# A nanobody against a cyanobacterial ferredoxin

Our target is a 2Fe-2S ferredoxin from Aphanothecaceae: MSRTPKIDETFSVTLINEKRDLDKTILVSEREIILDIAEQEQLKLPYSCRAGACIDCLGKVVKGQVDQSEKALEFLKPDELKAGYVLLCACSPRSDCVIETHQAEELFGED

Here is the starting nanobody, numbered sequentially along its chain: QVKLQESGGGLVQPGESLTLSCAVSVRMKRVIRAGWYRQAPGKQREMVASIAYHDRIEYLDSVKGRFTVSRDNTKNTVKLQMNSLKPEDTAIYYCNALIYLDGRSDDYWGQGTQVTVSS

Folding the sequences together gives this model.
Amino acid sequence: MSRTPKIDETFSVTLINEKRDLDKTILVSEREIILDIAEQEQLKLPYSCRAGACIDCLGKVVKGQVDQSEKALEFLKPDELKAGYVLLCACSPRSDCVIETHQAEELFGED
Amino acid sequence: QVKLQESGGGLVQPGESLTLSCAVSVRMKRVIRAGWYRQAPGKQREMVASIAYHDRIEYLDSVKGRFTVSRDNTKNTVKLQMNSLKPEDTAIYYCNALIYLDGRSDDYWGQGTQVTVSS
Repeated sequence: MSRTPKIDETFSVTLINEKRDLDKTILVSEREIILDIAEQEQLKLPYSCRAGACIDCLGKVVKGQVDQSEKALEFLKPDELKAGYVLLCACSPRSDCVIETHQAEELFGED
Repeated sequence: QVKLQESGGGLVQPGESLTLSCAVSVRMKRVIRAGWYRQAPGKQREMVASIAYHDRIEYLDSVKGRFTVSRDNTKNTVKLQMNSLKPEDTAIYYCNALIYLDGRSDDYWGQGTQVTVSS
């Protein structure tokens, strides 16, 4: 009896932020959480809860597709979801992606 | 420093109404969600009502239709209108807010206000 192993698809996730001089590409599988892998790669991205219930890990997808947890989809506004906002602590890639990090300041910071 | 200050608690008879108010010491733009929790002696604190920055509202099932949460961004307040009060609503009511400040979000709590509905 032979077995055919299932291999998760792995994507390039490029994390950028011009103000923080961040331009780093990490490899993340379709089943892994982007923030988790970023931390394994020693990137110091913001987070508080890791459960899709806070905003600190907010990113914005510039290119590509991600899958977000149901709680993350309920947390963000429809217009924010359409604009590409994602919670990095609760999403996994579905294609090669380019994502802007540290986006919470745009929604909740000073202006 | 962030401060949440509740007001409006008191002693009422069943069927009466109270309005709780929570003054928030930062601009409401920074408030990701705010709401009200309550705790009766010997019980766990439970969420009563919450309102998110996009105005999504959640209620405890037992208060739906009787309680209304709202916020006033110009007055920096969160309110809980409590109608048709019952003895089982007796508790200390706490204001809670998830606030983004200094590059992170944290939960903040008021000191609580007592609501007592006589039996």

Every structure and every change in binding we discuss is computed, not measured.

## CDR1 and CDR2

We begin with R to M at position 33 of the nanobody, in CDR1, where the arginine only grazes the target's A53. The swap is predicted to be neutral. Methionine finds no lasting contact, but there seems little to lose. The starting design remains the parent, the best so far, on which each trial builds.

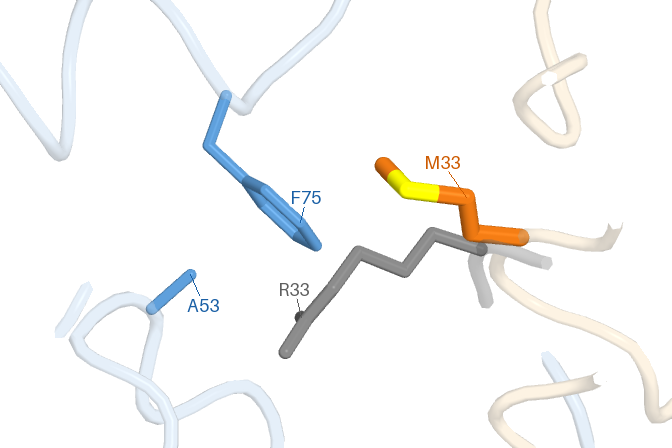
R to M at position 33, with the old side chain gray, the new one orange, and the target's A53 and F75 blue. In every panel, a dashed line is a polar contact in that particular model; the description keeps to bonds found in a majority of the models.

Now to CDR2, and H to Y at position 54. The histidine hydrogen-bonds to the backbone of the target's F75 and rests against K77. In silico, the variant and the parent come out about even. Tyrosine bonds to the backbone of E74 instead and lies along F75, L76 and K77, while the nanobody's R56 meets E74. These contacts bring no clear gain, and histidine stays.

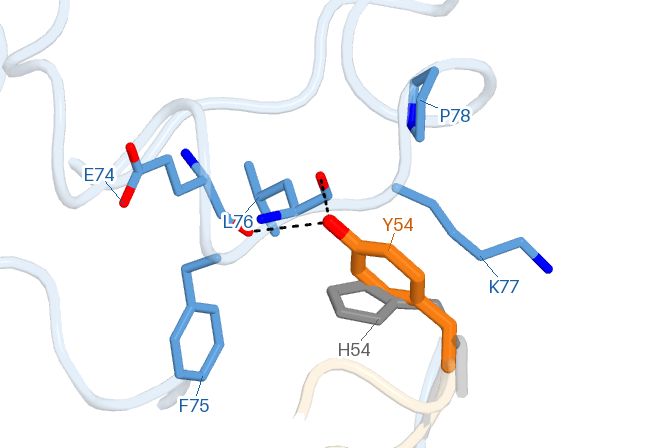
H to Y at position 54, beside target residues E74 through P78.

Back in CDR1, we try I to P at position 32, where isoleucine sits against the target's I55 and F108. This is predicted to be tolerated, without a real advantage. Proline keeps both hydrophobic partners, which probably explains the tie. Elsewhere, the nanobody's R56 touches E74 and its L98 touches C54. The parent is unchanged.

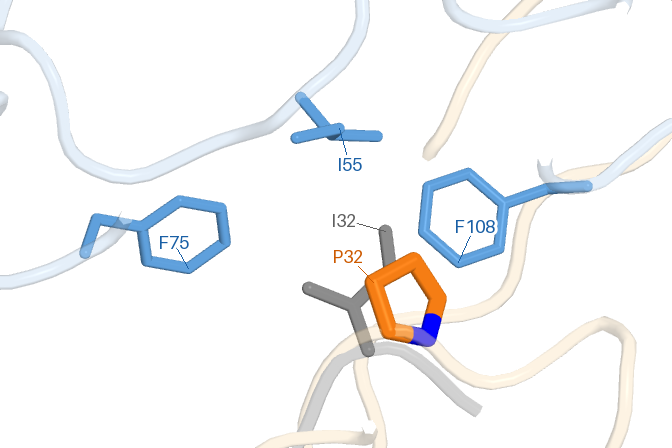
I to P at position 32, with the target's I55, F75 and F108.

## The target's C-terminal end and the loop around D56

Next comes R to N at position 30, a CDR1 arginine that forms a salt bridge with the target's E110. The swap is expected to hurt. No reliable binding pose emerges, so we cannot say what asparagine touches. It may simply offer E110 no good substitute for the bridge.

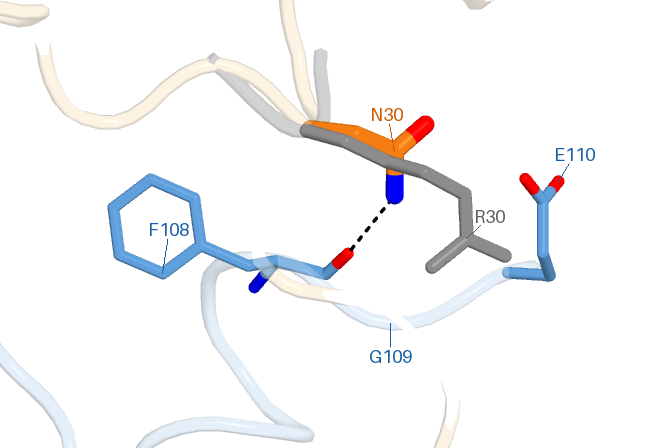
R to N at position 30, near the target's F108, G109 and E110.

In CDR3, consider Y to T at position 100. The tyrosine lies against the target's A104, E105 and F108 and hydrogen-bonds to E105. The prediction is that this destabilizes the complex, and the variant's placement is uncertain. A short threonine probably cannot cover the stretch of helix that the aromatic ring does.

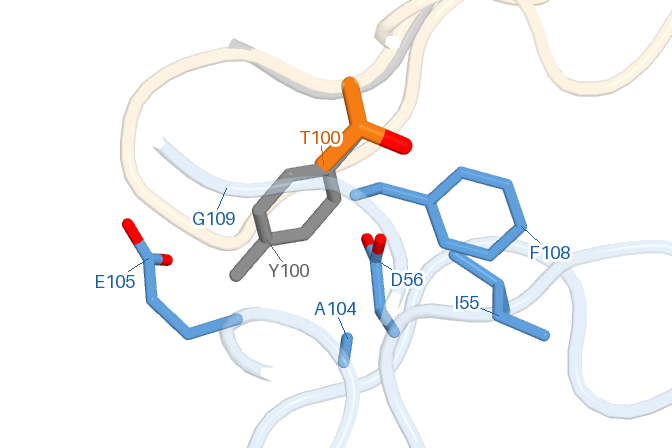
Y to T at position 100, overlaid on the parent's pose, with the target's A104, E105 and F108.

Further along CDR3 is R to K at position 104, where arginine just brushes the target's D56. We expect neither help nor harm from the computed result. Lysine keeps the positive charge and the same faint contact, and we stay with the parent.

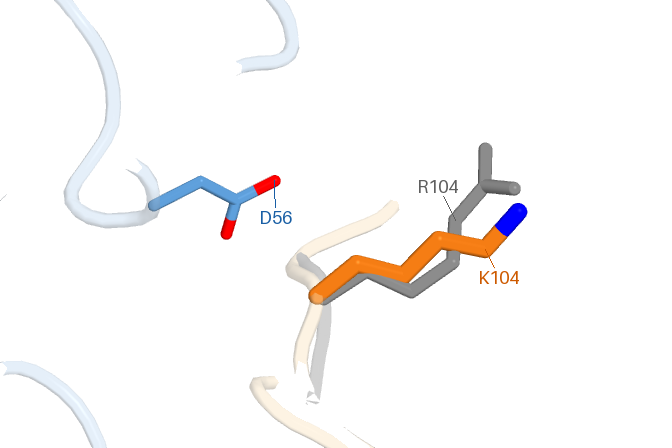
R to K at position 104, beside the target's D56.

Next door, we have S to R at position 105. This serine hydrogen-bonds to the target's D56 through both its backbone and its side chain. The variant underperforms in silico and yields no trustworthy pose. A positive charge near an aspartate sounds attractive, but arginine may be too bulky to preserve serine's close bonds.

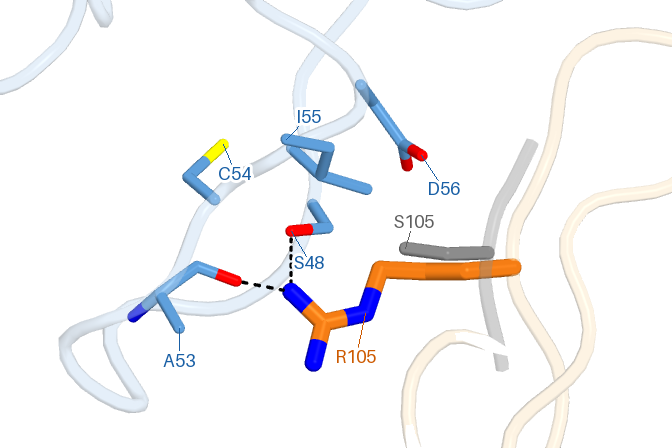
S to R at position 105, with the target's S48 and A53 through D56.

## Around the target's F75, E110 and D56

Return to CDR2 for A to L at position 52, where alanine has no consistent contact with the target. The swap is predicted to be beneficial, and this variant becomes the parent. Leucine reaches the target's F75, and the nanobody's R56 now leans on E74 and forms a salt bridge with it. The likely gain is hydrophobic packing against a ring that alanine is too short to reach.

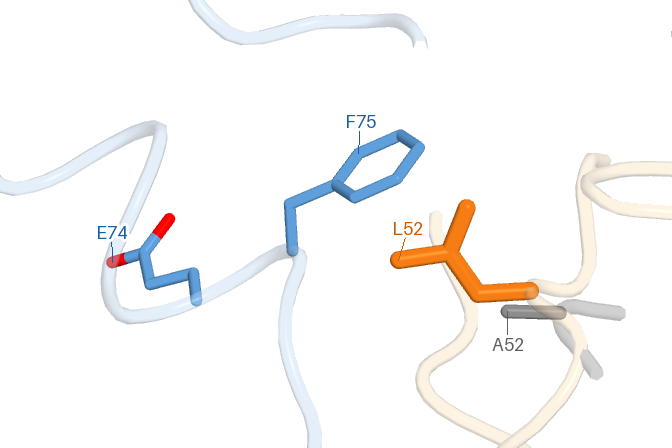
A to L at position 52, with the target's E74 and F75.

On this parent, we try S to N at position 105, replacing the serine that bonds to the target's D56. The change is predicted to be deleterious, and the complex cannot be modelled with confidence. Asparagine can form hydrogen bonds too, so its greater size or different geometry is the suspect.

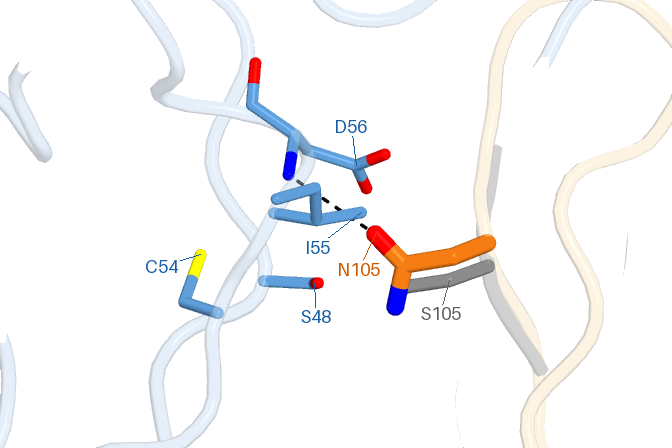
S to N at position 105, near the target's S48, C54, I55 and D56.

What about R to S at position 30? Here the arginine lies against the target's E110 as well as pairing with its charge. The swap is predicted to be tolerated, with little change either way, and arginine stays. Serine hydrogen-bonds to E110 and the backbone of F108, while the nanobody's S105 picks up a bond to S48. So the salt bridge appears replaceable. Why asparagine fares worse is unclear, and it was tried on a different parent.

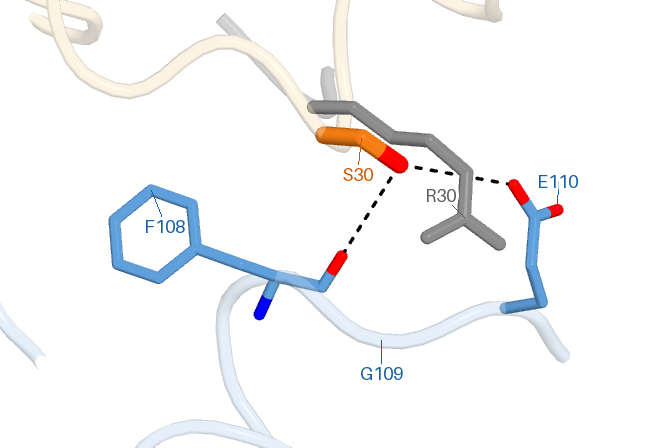
R to S at position 30, with the target's F108, G109 and E110.

Now take R to K at position 56 of the nanobody, the CDR2 arginine that rests on the target's E74 and forms a salt bridge with it. The predicted effect is neutral, so the parent stands. Lysine keeps the bridge but not the packing, and the nanobody's H54 loses its packing against F75. Either positive side chain seems to serve.

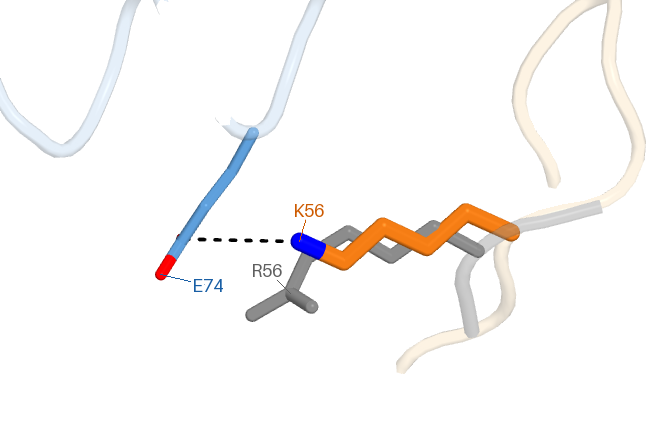
R to K at position 56, facing the target's E74.

We come to S to T at position 105, again the partner of the target's D56. This variant underperforms the parent in silico. Yet threonine keeps the bonds to D56, adds a backbone bond to S48 and touches C54. The contacts don't explain the loss, though the extra methyl group might strain a tight fit.

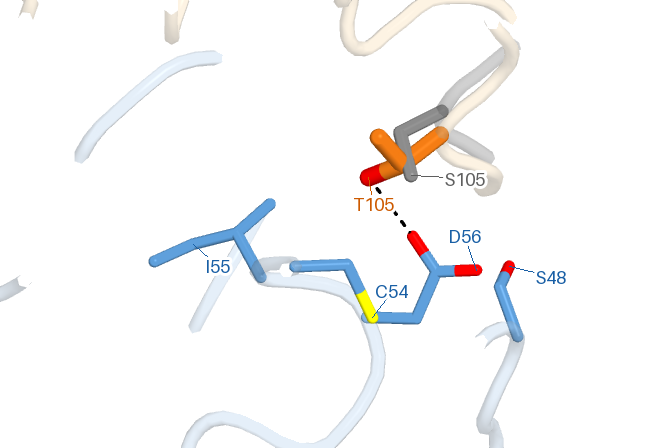
S to T at position 105, among the target's S48, C54, I55 and D56.

## The I55, F75 and F108 patch and its neighbors

Let's revisit I to P at position 32, now with L52 in the nanobody. In this parent, isoleucine touches the target's I55, F75 and F108. The swap is predicted to be advantageous, and we carry it forward. Proline has the same partners, so contacts alone give no reason. Its rigid ring may hold CDR1 in a shape that pays off once L52 is present, since the same swap makes no clear difference with alanine there.

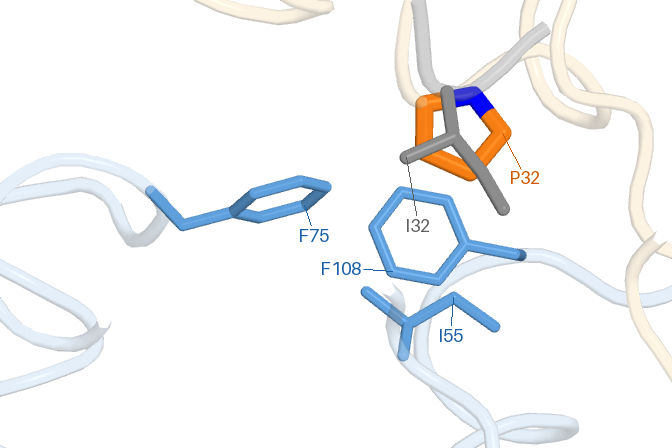
I to P at position 32 in the L52 background, with the target's I55, F75 and F108.

Next is S to D at position 105, where serine still bonds to the target's D56. This is predicted to be damaging. Aspartate makes hydrogen bonds to S48, D56 and the backbone of I55, and nestles against C54 through D56. But it also puts a negative charge beside D56. Repulsion probably adds to a size problem, since every replacement tried here is larger than serine and every one loses ground.

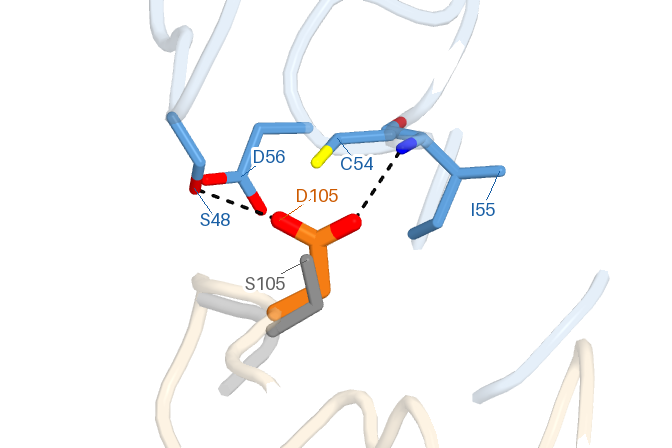
S to D at position 105, among the target's S48, C54, I55 and D56.

Now P to D at position 32, replacing the proline set against the target's I55, F75 and F108. The swap is expected to hurt badly, and no dependable pose is found. Isoleucine and proline are both nonpolar, whereas aspartate would presumably have to shed water and bury its charge against a hydrophobic surface.

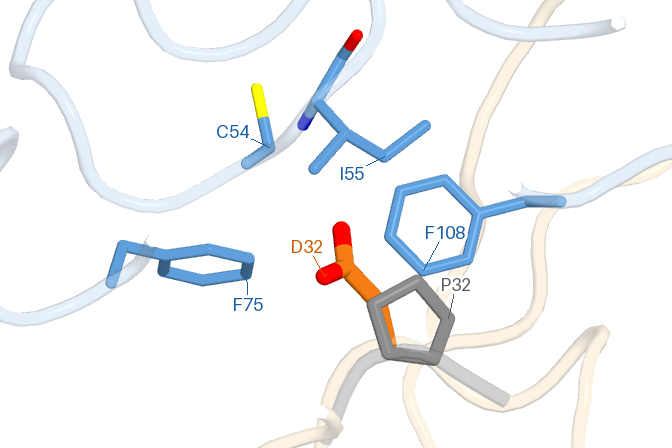
P to D at position 32, overlaid on the parent's pose, with the target's C54, I55, F75 and F108.

We return to H to Y at position 54, with L52 and P32 in place. The histidine bonds to the backbone of the target's F75 and touches F75, L76 and K77. This time the variant outperforms the parent in silico and replaces it. Tyrosine bonds to the backbone of E74 and stretches over L76, K77 and P78, while the nanobody's L98 meets F75. Perhaps the larger ring helps only once other residues cover F75, though we cannot separate the roles of L52 and P32.

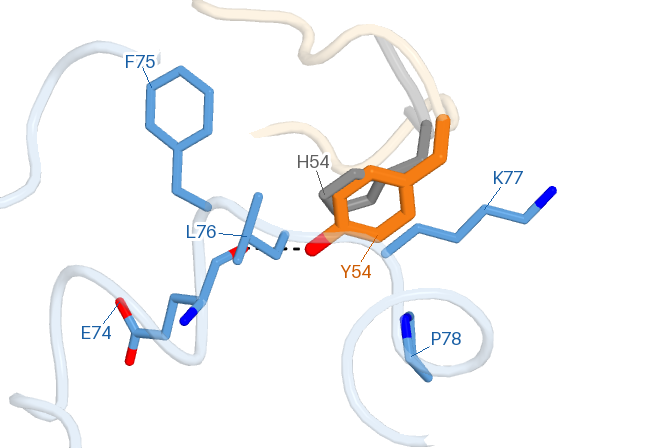
H to Y at position 54 in the L52 and P32 background, beside the target's E74 through P78.

Then there is L to I at position 52, where leucine presses on the target's F75. The swap is predicted to destabilize the complex severely. Isoleucine still touches F75, and the nanobody's Y53 gains L76, but CDR1 suffers. Its R27 loses a salt bridge with the target's D111, P32 loses F75, and R33 loses a bond to the backbone of A53. Branching next to the backbone may shift how the loops sit, so we keep leucine.

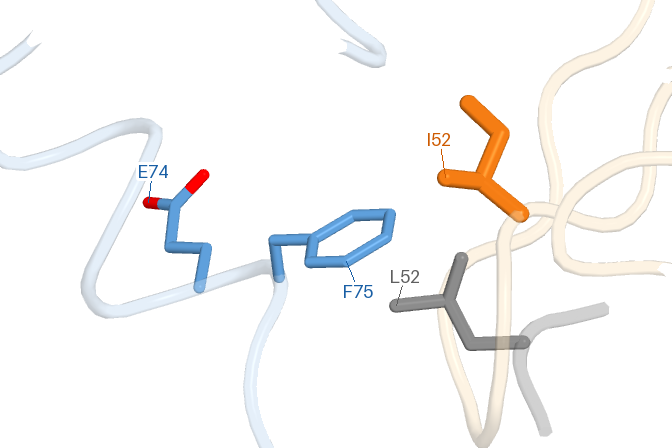
L to I at position 52, with the target's E74 and F75.

## The whole interface

The best design carries A to L at position 52, I to P at position 32 and H to Y at position 54: QVKLQESGGGLVQPGESLTLSCAVSVRMKRVPRAGWYRQAPGKQREMVASILYYDRIEYLDSVKGRFTVSRDNTKNTVKLQMNSLKPEDTAIYYCNALIYLDGRSDDYWGQGTQVTVSS

It far outperforms the starting nanobody in silico, although its predicted interface is only moderately confident.

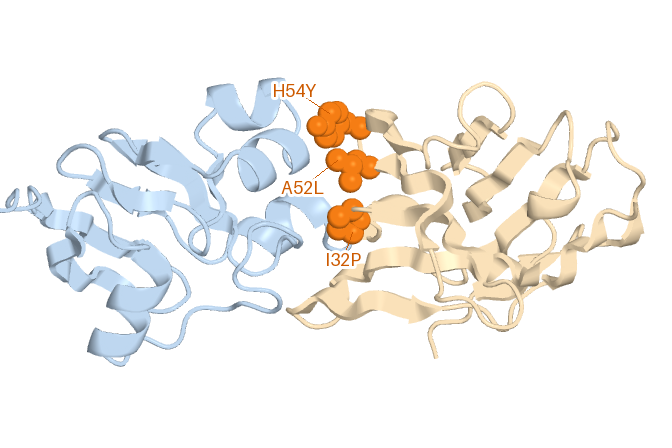
The final complex, with the target pale blue, the nanobody pale orange, and side chains that differ from the start as orange spheres.

So what do the predictions favor against this ferredoxin? At the center, they favor nonpolar cover for the target's I55, F75 and F108, supplied by the nanobody's P32, L52, Y53, L98 and Y100. Position 52 prefers leucine to both alanine and isoleucine, and position 100 prefers its aromatic ring to threonine. Proline at 32 shows its predicted advantage only with L52 present, and tyrosine at 54, lying along the target's L76 to P78, only with both in place.

Around that center, the target offers acidic side chains. In the model, the nanobody's R27 and K29 pair with D111, R30 with E110, and R56 with E74, while Y53 hydrogen-bonds to E80. There is some freedom here, since lysine serves at position 56 and serine at position 30. Position 105 is stricter, favoring a small serine bonded to the target's D56.

The predictions argue against aspartate at position 32, isoleucine at 52, threonine at 100, asparagine at 30, and larger or charged residues at 105, even when they add contacts.